# Antibody Fv design against the molybdopterin synthase sulfur carrier subunit

The target was the molybdopterin synthase sulfur carrier subunit from Halobacteriales.

Target sequence: MTVEWRLFADLAERAGQRRVSVRVEPTATVGDALAALFEACPALRERGLDDDSSAVRDSVTVLCDGDPAATDDPVDDADELALLPPASGG

Starting Fv, numbered sequentially along each chain: VH: QVQLVQSGAEVKKPGASVKVSCKAFGYTFTSYYIHWVRQAPGQGLEWVGWIDIKSGKTNYAQKFQGRVTMTRDTSISTAYMELSRLRSDDTAVYYCARSKGKSSTLSIWGQGTMVTVSS VL: DIQMTQSPSSVSASVGDRVTIACRASESDDSLFNWYQQRPGKAPQLLIYATKILQSGVPSRFSGSGSGTDFTLTINSLQPEDFATYYCQQRYEGQATFGGGTKLEIK

All structures and effects on binding described here were predicted by computation, and none was measured.

## VH S103A, VH S107K and VL S31Y

Together, VH S103A, VH S107K and VL S31Y were expected to help binding. The starting Fv had no reliable placement on the target, whereas this mutant did. VH Ala103 lay against target Asp67, and VH Lys107 formed a salt bridge with target Asp65. VL Tyr31 covered target Thr61, Leu84, Pro86 and Ala87 and hydrogen-bonded to the Pro85 backbone.

A positive charge beside an acidic loop and a ring on a largely nonpolar patch both made chemical sense, though neither was isolated. This mutant became the reference, the design on which further changes were made.

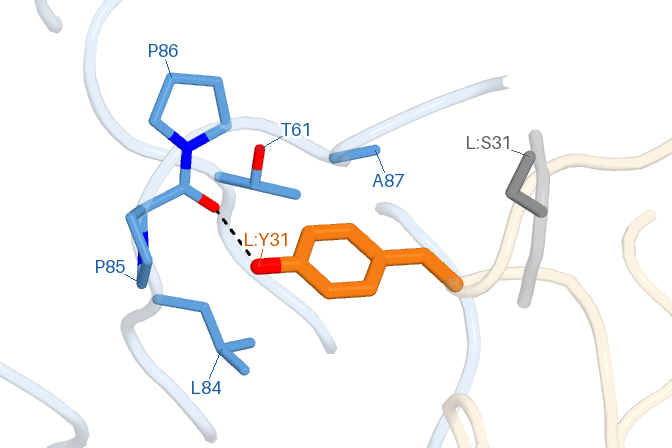
VL S31Y beside target Thr61, Leu84, Pro85, Pro86 and Ala87, with the old binder laid onto the new pose (old side chain gray, new one orange, target residues blue). Throughout, dashed lines are the polar contacts of just the one model drawn; the text goes by what most predictions agree on, which may be fewer bonds.

## VH K102N, VH A103R and VL S56W

The mutant carrying VH K102N, VH A103R and VL S56W was expected to hurt binding. VH Asn102 lost the lysine's faint contact with target Asp67, and VH Arg103 rested on that aspartate as alanine had, without forming a salt bridge. VL Trp56 traded the serine's hydrogen bond to target Glu80 for packing against Arg19. The VH Gly101 backbone also lost its bond to target Asp67, so forfeited polar contacts may have outweighed the gains.

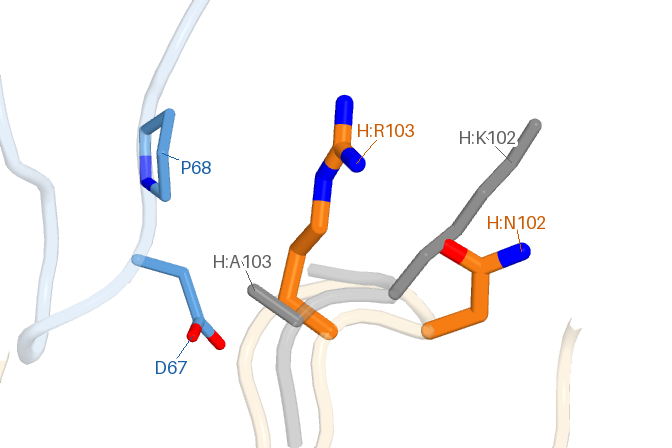
VH A103R and VH K102N near target Asp67 and Pro68.

## VH S104N

On its own, VH S104N was expected to hurt. Serine and asparagine both only grazed target Asp67. The salt bridge from VL Arg91 to that aspartate disappeared, but the contacts gave no clear explanation.

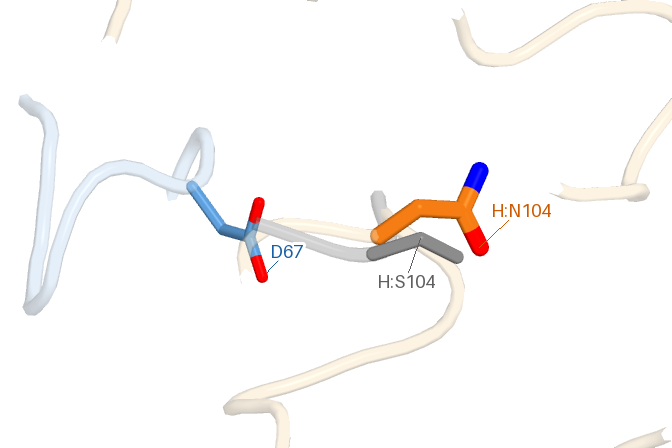
VH S104N next to target Asp67.

## VL Y31S and VL K52F

Pairing VL Y31S with VL K52F was expected to make little difference, and the reference stayed. VL Ser31 gave up the tyrosine's broad contact and merely brushed target Ala87. VL Phe52 reached target Leu84, where the lysine had made no lasting contact. One ring may have compensated for the other on this nonpolar patch.

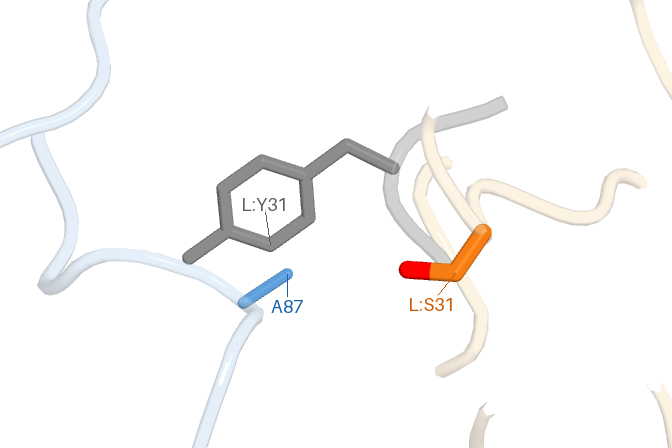
VL Y31S near target Ala87, with the old binder laid onto the new pose.

## VH K100Y

VH K100Y, in CDR-H3, was expected to hurt. The lysine had lain along target Cys64, Asp65 and Asp79, bonded to the Pro74 backbone and formed a salt bridge with Asp79. Tyrosine kept the Pro74 bond and found target Asp67 and Ala69, but could not replace the salt bridge. Positive charge probably suited this acidic site better than aromatic bulk.

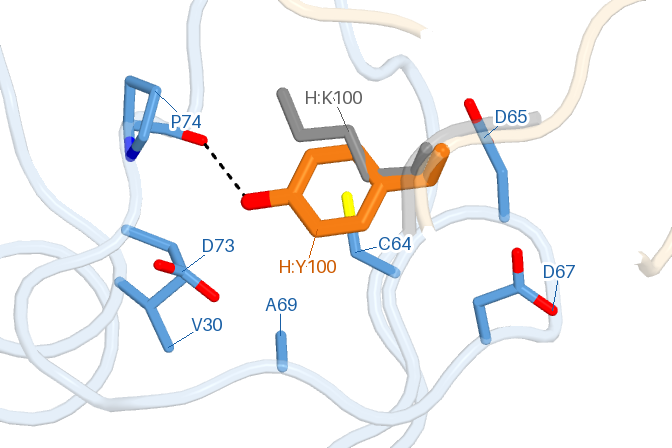
VH K100Y among target Cys64, Asp65, Asp67, Ala69 and Pro74.

## VH K100L and VL S56N

VH K100L with VL S56N was expected to hurt badly, and the Fv could no longer be placed with confidence. Leucine could supply neither the salt bridge nor the side-chain hydrogen bond of VH Lys100. That was a plausible cause, although replacing VL Ser56, which had bonded to target Glu80, may have contributed.

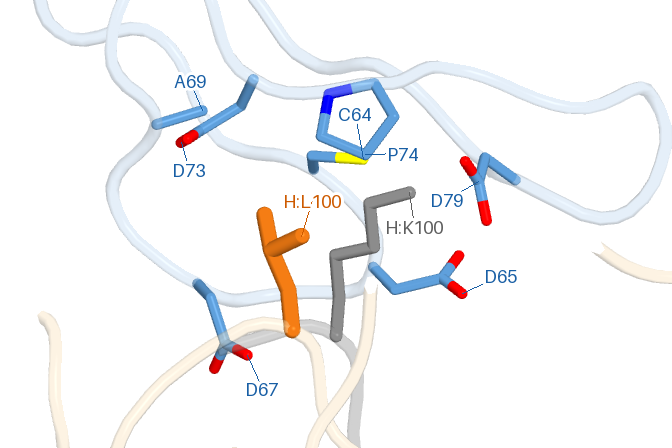
VH K100L with target Cys64, Asp65, Asp67, Pro74 and Asp79.

## VH A103S and VL R91Y

The expected effect of VH A103S plus VL R91Y was roughly neutral, and neither was kept. VH Ser103 hydrogen-bonded to target Asp67 where alanine had packed, while VL Tyr91 lost the arginine's salt bridge to the same residue. Either that bridge mattered little or new hydrogen bonds offset it.

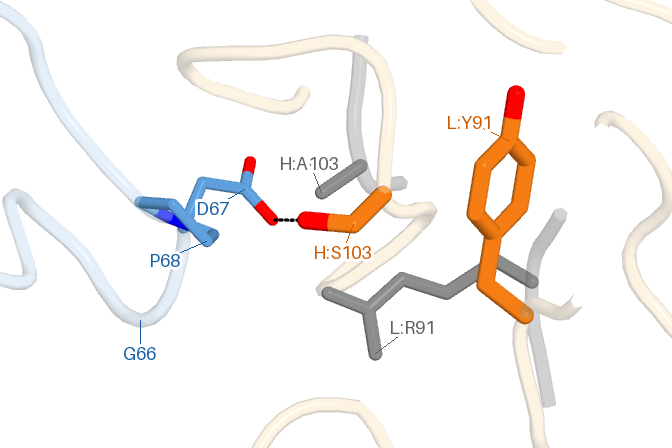
VH A103S and VL R91Y around target Gly66, Asp67 and Pro68.

## VL Y49K, VL I53F and VL R91E

Combined, VL Y49K, VL I53F and VL R91E were expected to hurt severely, leaving no dependable binding geometry. VL Tyr49, a framework residue, had bonded to target Arg6 and Glu80 and rested on Leu63 and Gly66. VL Ile53 had sat against target Phe8 and Leu84. The changes disturbed both positions and put a negative charge where VL Arg91 had paired with target Asp67. Any of these could have been responsible.

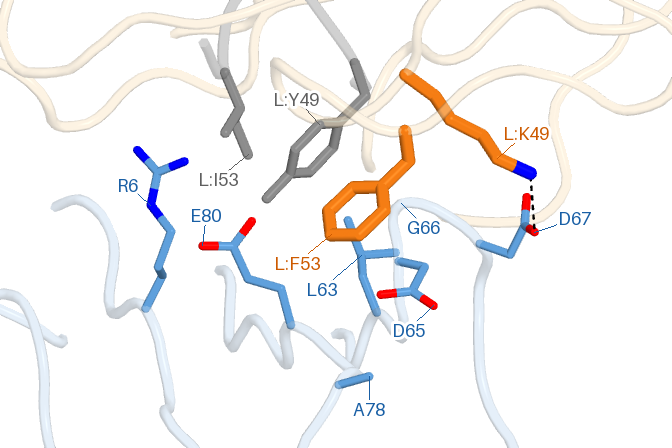
VL Y49K and VL I53F with target Arg6, Leu63, Gly66 and Glu80.

## VH S31H

The single change VH S31H was expected to help, and it joined the reference. In CDR-H1, serine had scarcely reached target Pro74. Histidine packed against both Pro74 and Asp76 and hydrogen-bonded to the latter, suggesting that a larger polar side chain filled a gap. VH Lys100 also gained a salt bridge to target Asp76. VL Arg91 lost its bridge to target Asp67, another sign that this pairing was dispensable.

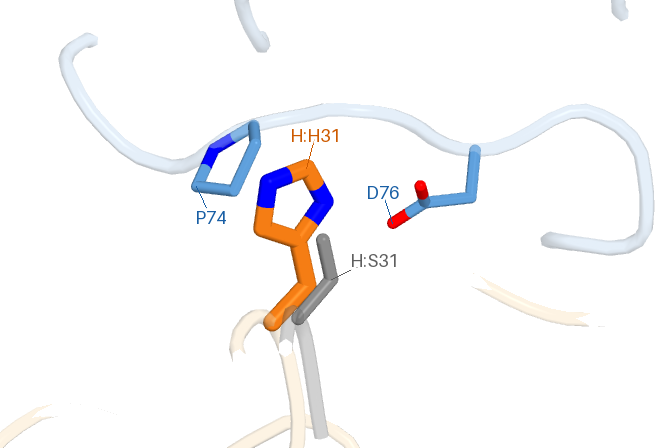
VH S31H beside target Pro74 and Asp76.

## VH Y32T, VH T105H and VL D29I

Against the new reference, VH Y32T, VH T105H and VL D29I were expected to hurt greatly. VH Thr32 lost the tyrosine's contacts with target Asp76 and Asp79, and neighbouring VH His31 let go of Asp76 too. VH His105 reached the target Asp65 backbone but gave up the threonine's hydrogen bonds to Gly66 and Asp67. VL Asp29 had only skimmed target Ala87, so the VH changes seemed the likelier causes.

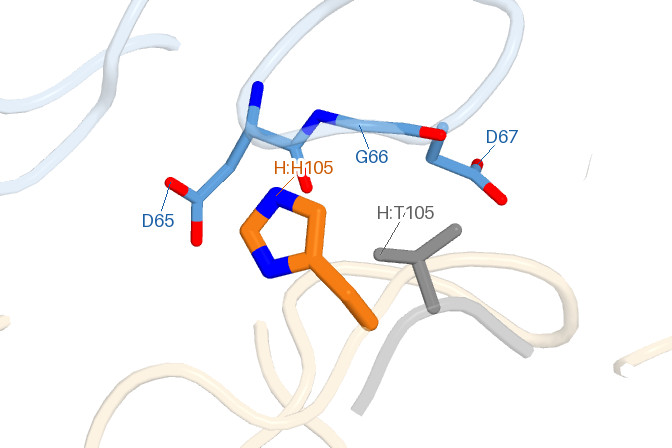
VH T105H at target Asp65, Gly66 and Asp67.

## VL Q55K and VL S56Y

VL Q55K and VL S56Y, neighbours in CDR-L2, were together expected to help, and both entered the reference. VL Ser56 had by then made only marginal contact with target Glu80. Tyrosine lay across target Arg6 and Glu80, hydrogen-bonded to Glu4 and used its backbone to bond to Glu80. VL Lys55 just reached Glu80, where glutamine had made no stable contact, and VH Lys107 gained a salt bridge to that same target residue. The tyrosine's mix of ring and hydroxyl plausibly suited these charged strands, but its share was not isolated.

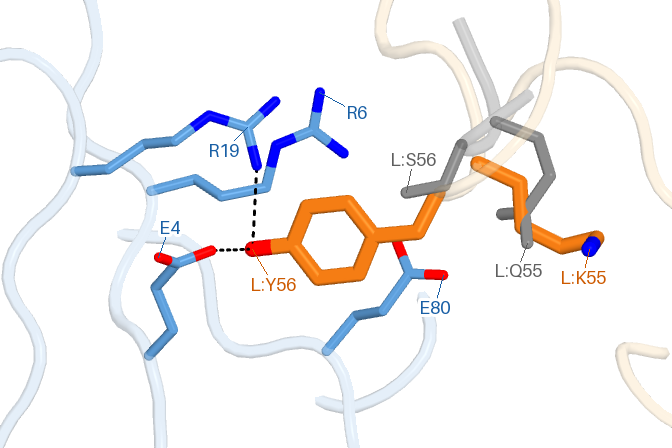
VL S56Y and VL Q55K with target Glu4, Arg6, Arg19 and Glu80.

## VH H31D and VL K55T

Introducing VH H31D and VL K55T was expected to hurt considerably. VH Asp31 still touched target Pro74 but lost Asp76, and VH Lys100 lost its salt bridge to Asp76 as well. VL residue 55 remained peripheral. Repulsion between the new carboxylate and the acidic target loop was the simplest reading.

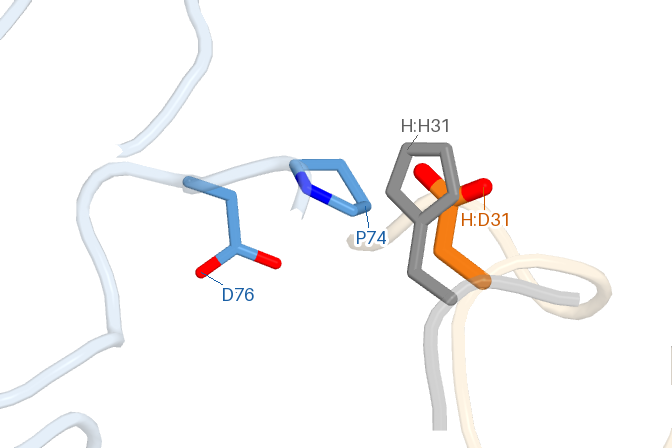
VH H31D beside target Pro74 and Asp76.

## VH R98I and VL L32F

VH R98I alongside VL L32F was expected to hurt sharply. Isoleucine removed the salt bridge from VH Arg98 to target Asp65, and VH Lys107 lost its bridge to target Glu80. VL Phe32 sat on target Pro68 as leucine had, which pointed to lost charge pairing as the more probable cause.

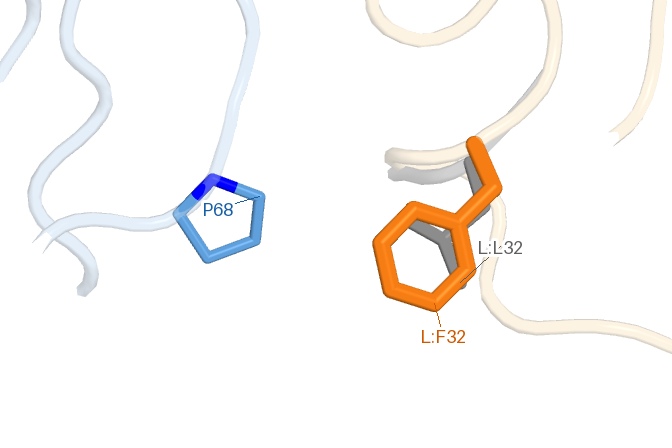
VL L32F against target Pro68.

## VH T105R

Even alone, VH T105R was expected to hurt severely, and no convincing complex emerged. Threonine had fitted against target Gly66 and hydrogen-bonded to its backbone and to Asp67. Arginine was probably too large for this close fit, however attractive its charge near the aspartates.

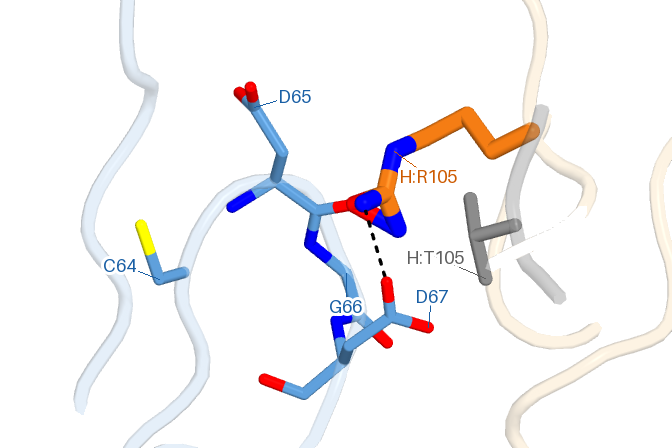
VH T105R with target Cys64, Asp65, Gly66 and Asp67.

## VH S99R, VH A103K and VL Y31L

As a set, VH S99R, VH A103K and VL Y31L were expected to hurt badly, and the Fv's position became uncertain. Long cations replaced small VH residues next to target Asp67, while VL Leu31 lacked the ring and hydroxyl that had served the patch around target Pro85. Crowding, loss of the ring or both may have been to blame.

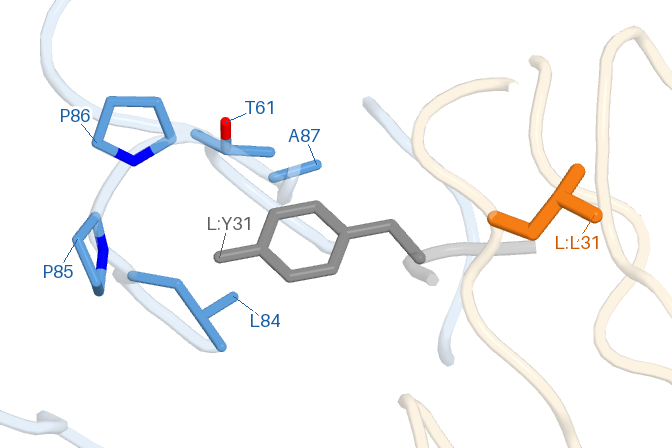
VL Y31L near target Thr61, Leu84, Pro85, Pro86 and Ala87, with the mutant laid onto the earlier design's pose.

## VH Y32R, VH A103S and VL K55M

The combination of VH Y32R, VH A103S and VL K55M was expected to hurt greatly. VH Arg32 replaced the tyrosine's hydrogen bonds with salt bridges to target Asp65, Asp76 and Asp79, but VH Lys100 lost its own bridges to Asp76 and Asp79. The arginine may have competed for partners that were already engaged. VH Ser103 also kept little contact with target Asp67, and VL Met55 had no persistent partner.

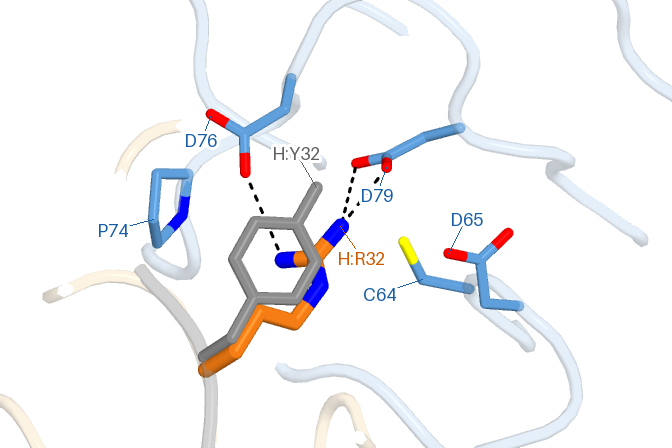
VH Y32R among target Cys64, Asp65, Pro74, Asp76 and Asp79.

## VH T105Q, VL L32I and VL I53L

VH T105Q, VL L32I and VL I53L were expected to hurt heavily, with no trustworthy placement remaining. Glutamine lengthened the side chain facing target Gly66 and Asp67, consistent with a size limit there. The VL changes shifted side-chain branching against target Pro68, Phe8 and Leu84 and could not be excluded.

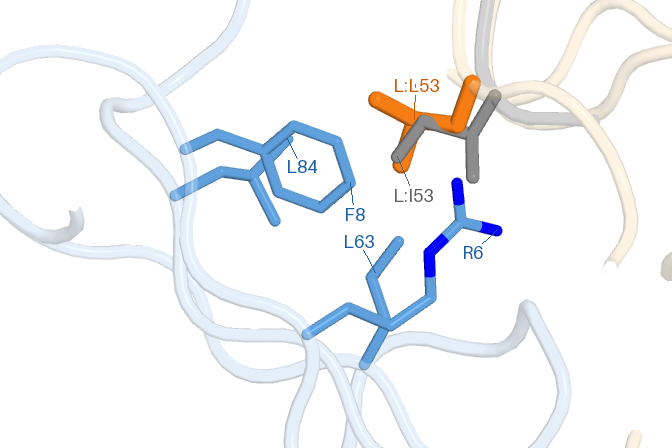
VL I53L near target Arg6, Phe8, Leu63 and Leu84.

## VH S31H, S103A and S107K with VL S31Y, Q55K and S56Y

The best design carried VH S31H, S103A and S107K with VL S31Y, Q55K and S56Y. Together these were expected to help greatly relative to the start, although confidence in the modelled interface was only moderate.

Final Fv: VH: QVQLVQSGAEVKKPGASVKVSCKAFGYTFTHYYIHWVRQAPGQGLEWVGWIDIKSGKTNYAQKFQGRVTMTRDTSISTAYMELSRLRSDDTAVYYCARSKGKASTLKIWGQGTMVTVSS VL: DIQMTQSPSSVSASVGDRVTIACRASESDDYLFNWYQQRPGKAPQLLIYATKILKYGVPSRFSGSGSGTDFTLTINSLQPEDFATYYCQQRYEGQATFGGGTKLEIK

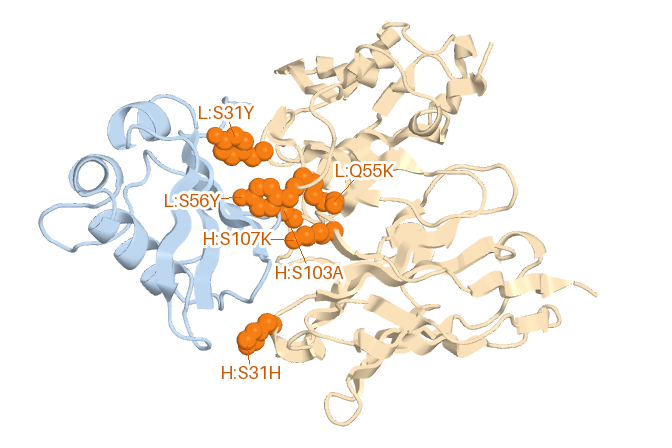
The whole final complex, with the target pale blue, the binder pale orange and side chains that differ from the start as orange spheres.

## What the predictions favored

The target's acidic stretch from Asp65 to Glu80 favored well-placed cations and hydrogen-bond donors. VH Arg98, Lys100 and Lys107 supplied the charge, and VH His31 and Tyr32 set polar rings against target Asp76. Close to target Gly66 and Asp67, compact residues were preferred: VH Gly101, Ala103 and especially Thr105. Single changes supported VH His31, Lys100, Ser104 and Thr105, while the other preferences rested on contacts and combined changes.

On the target's strands and the patch around its Leu84, the predictions favored aromatic and nonpolar VL side chains. VL Tyr31, Tyr49 and Tyr56 combined packing with hydrogen bonds, and VL Ile53 covered target Phe8 and Leu84.

The predictions argued against larger residues at VH 105 and neutral ones at VH 100. Less directly, they disfavored an acid at VH 31 and loss of the arginine at VH 98. Extra positive charge was no general remedy, since every mutant that added a cation at VH 32, 99, 103 or 105 was expected to bind less well.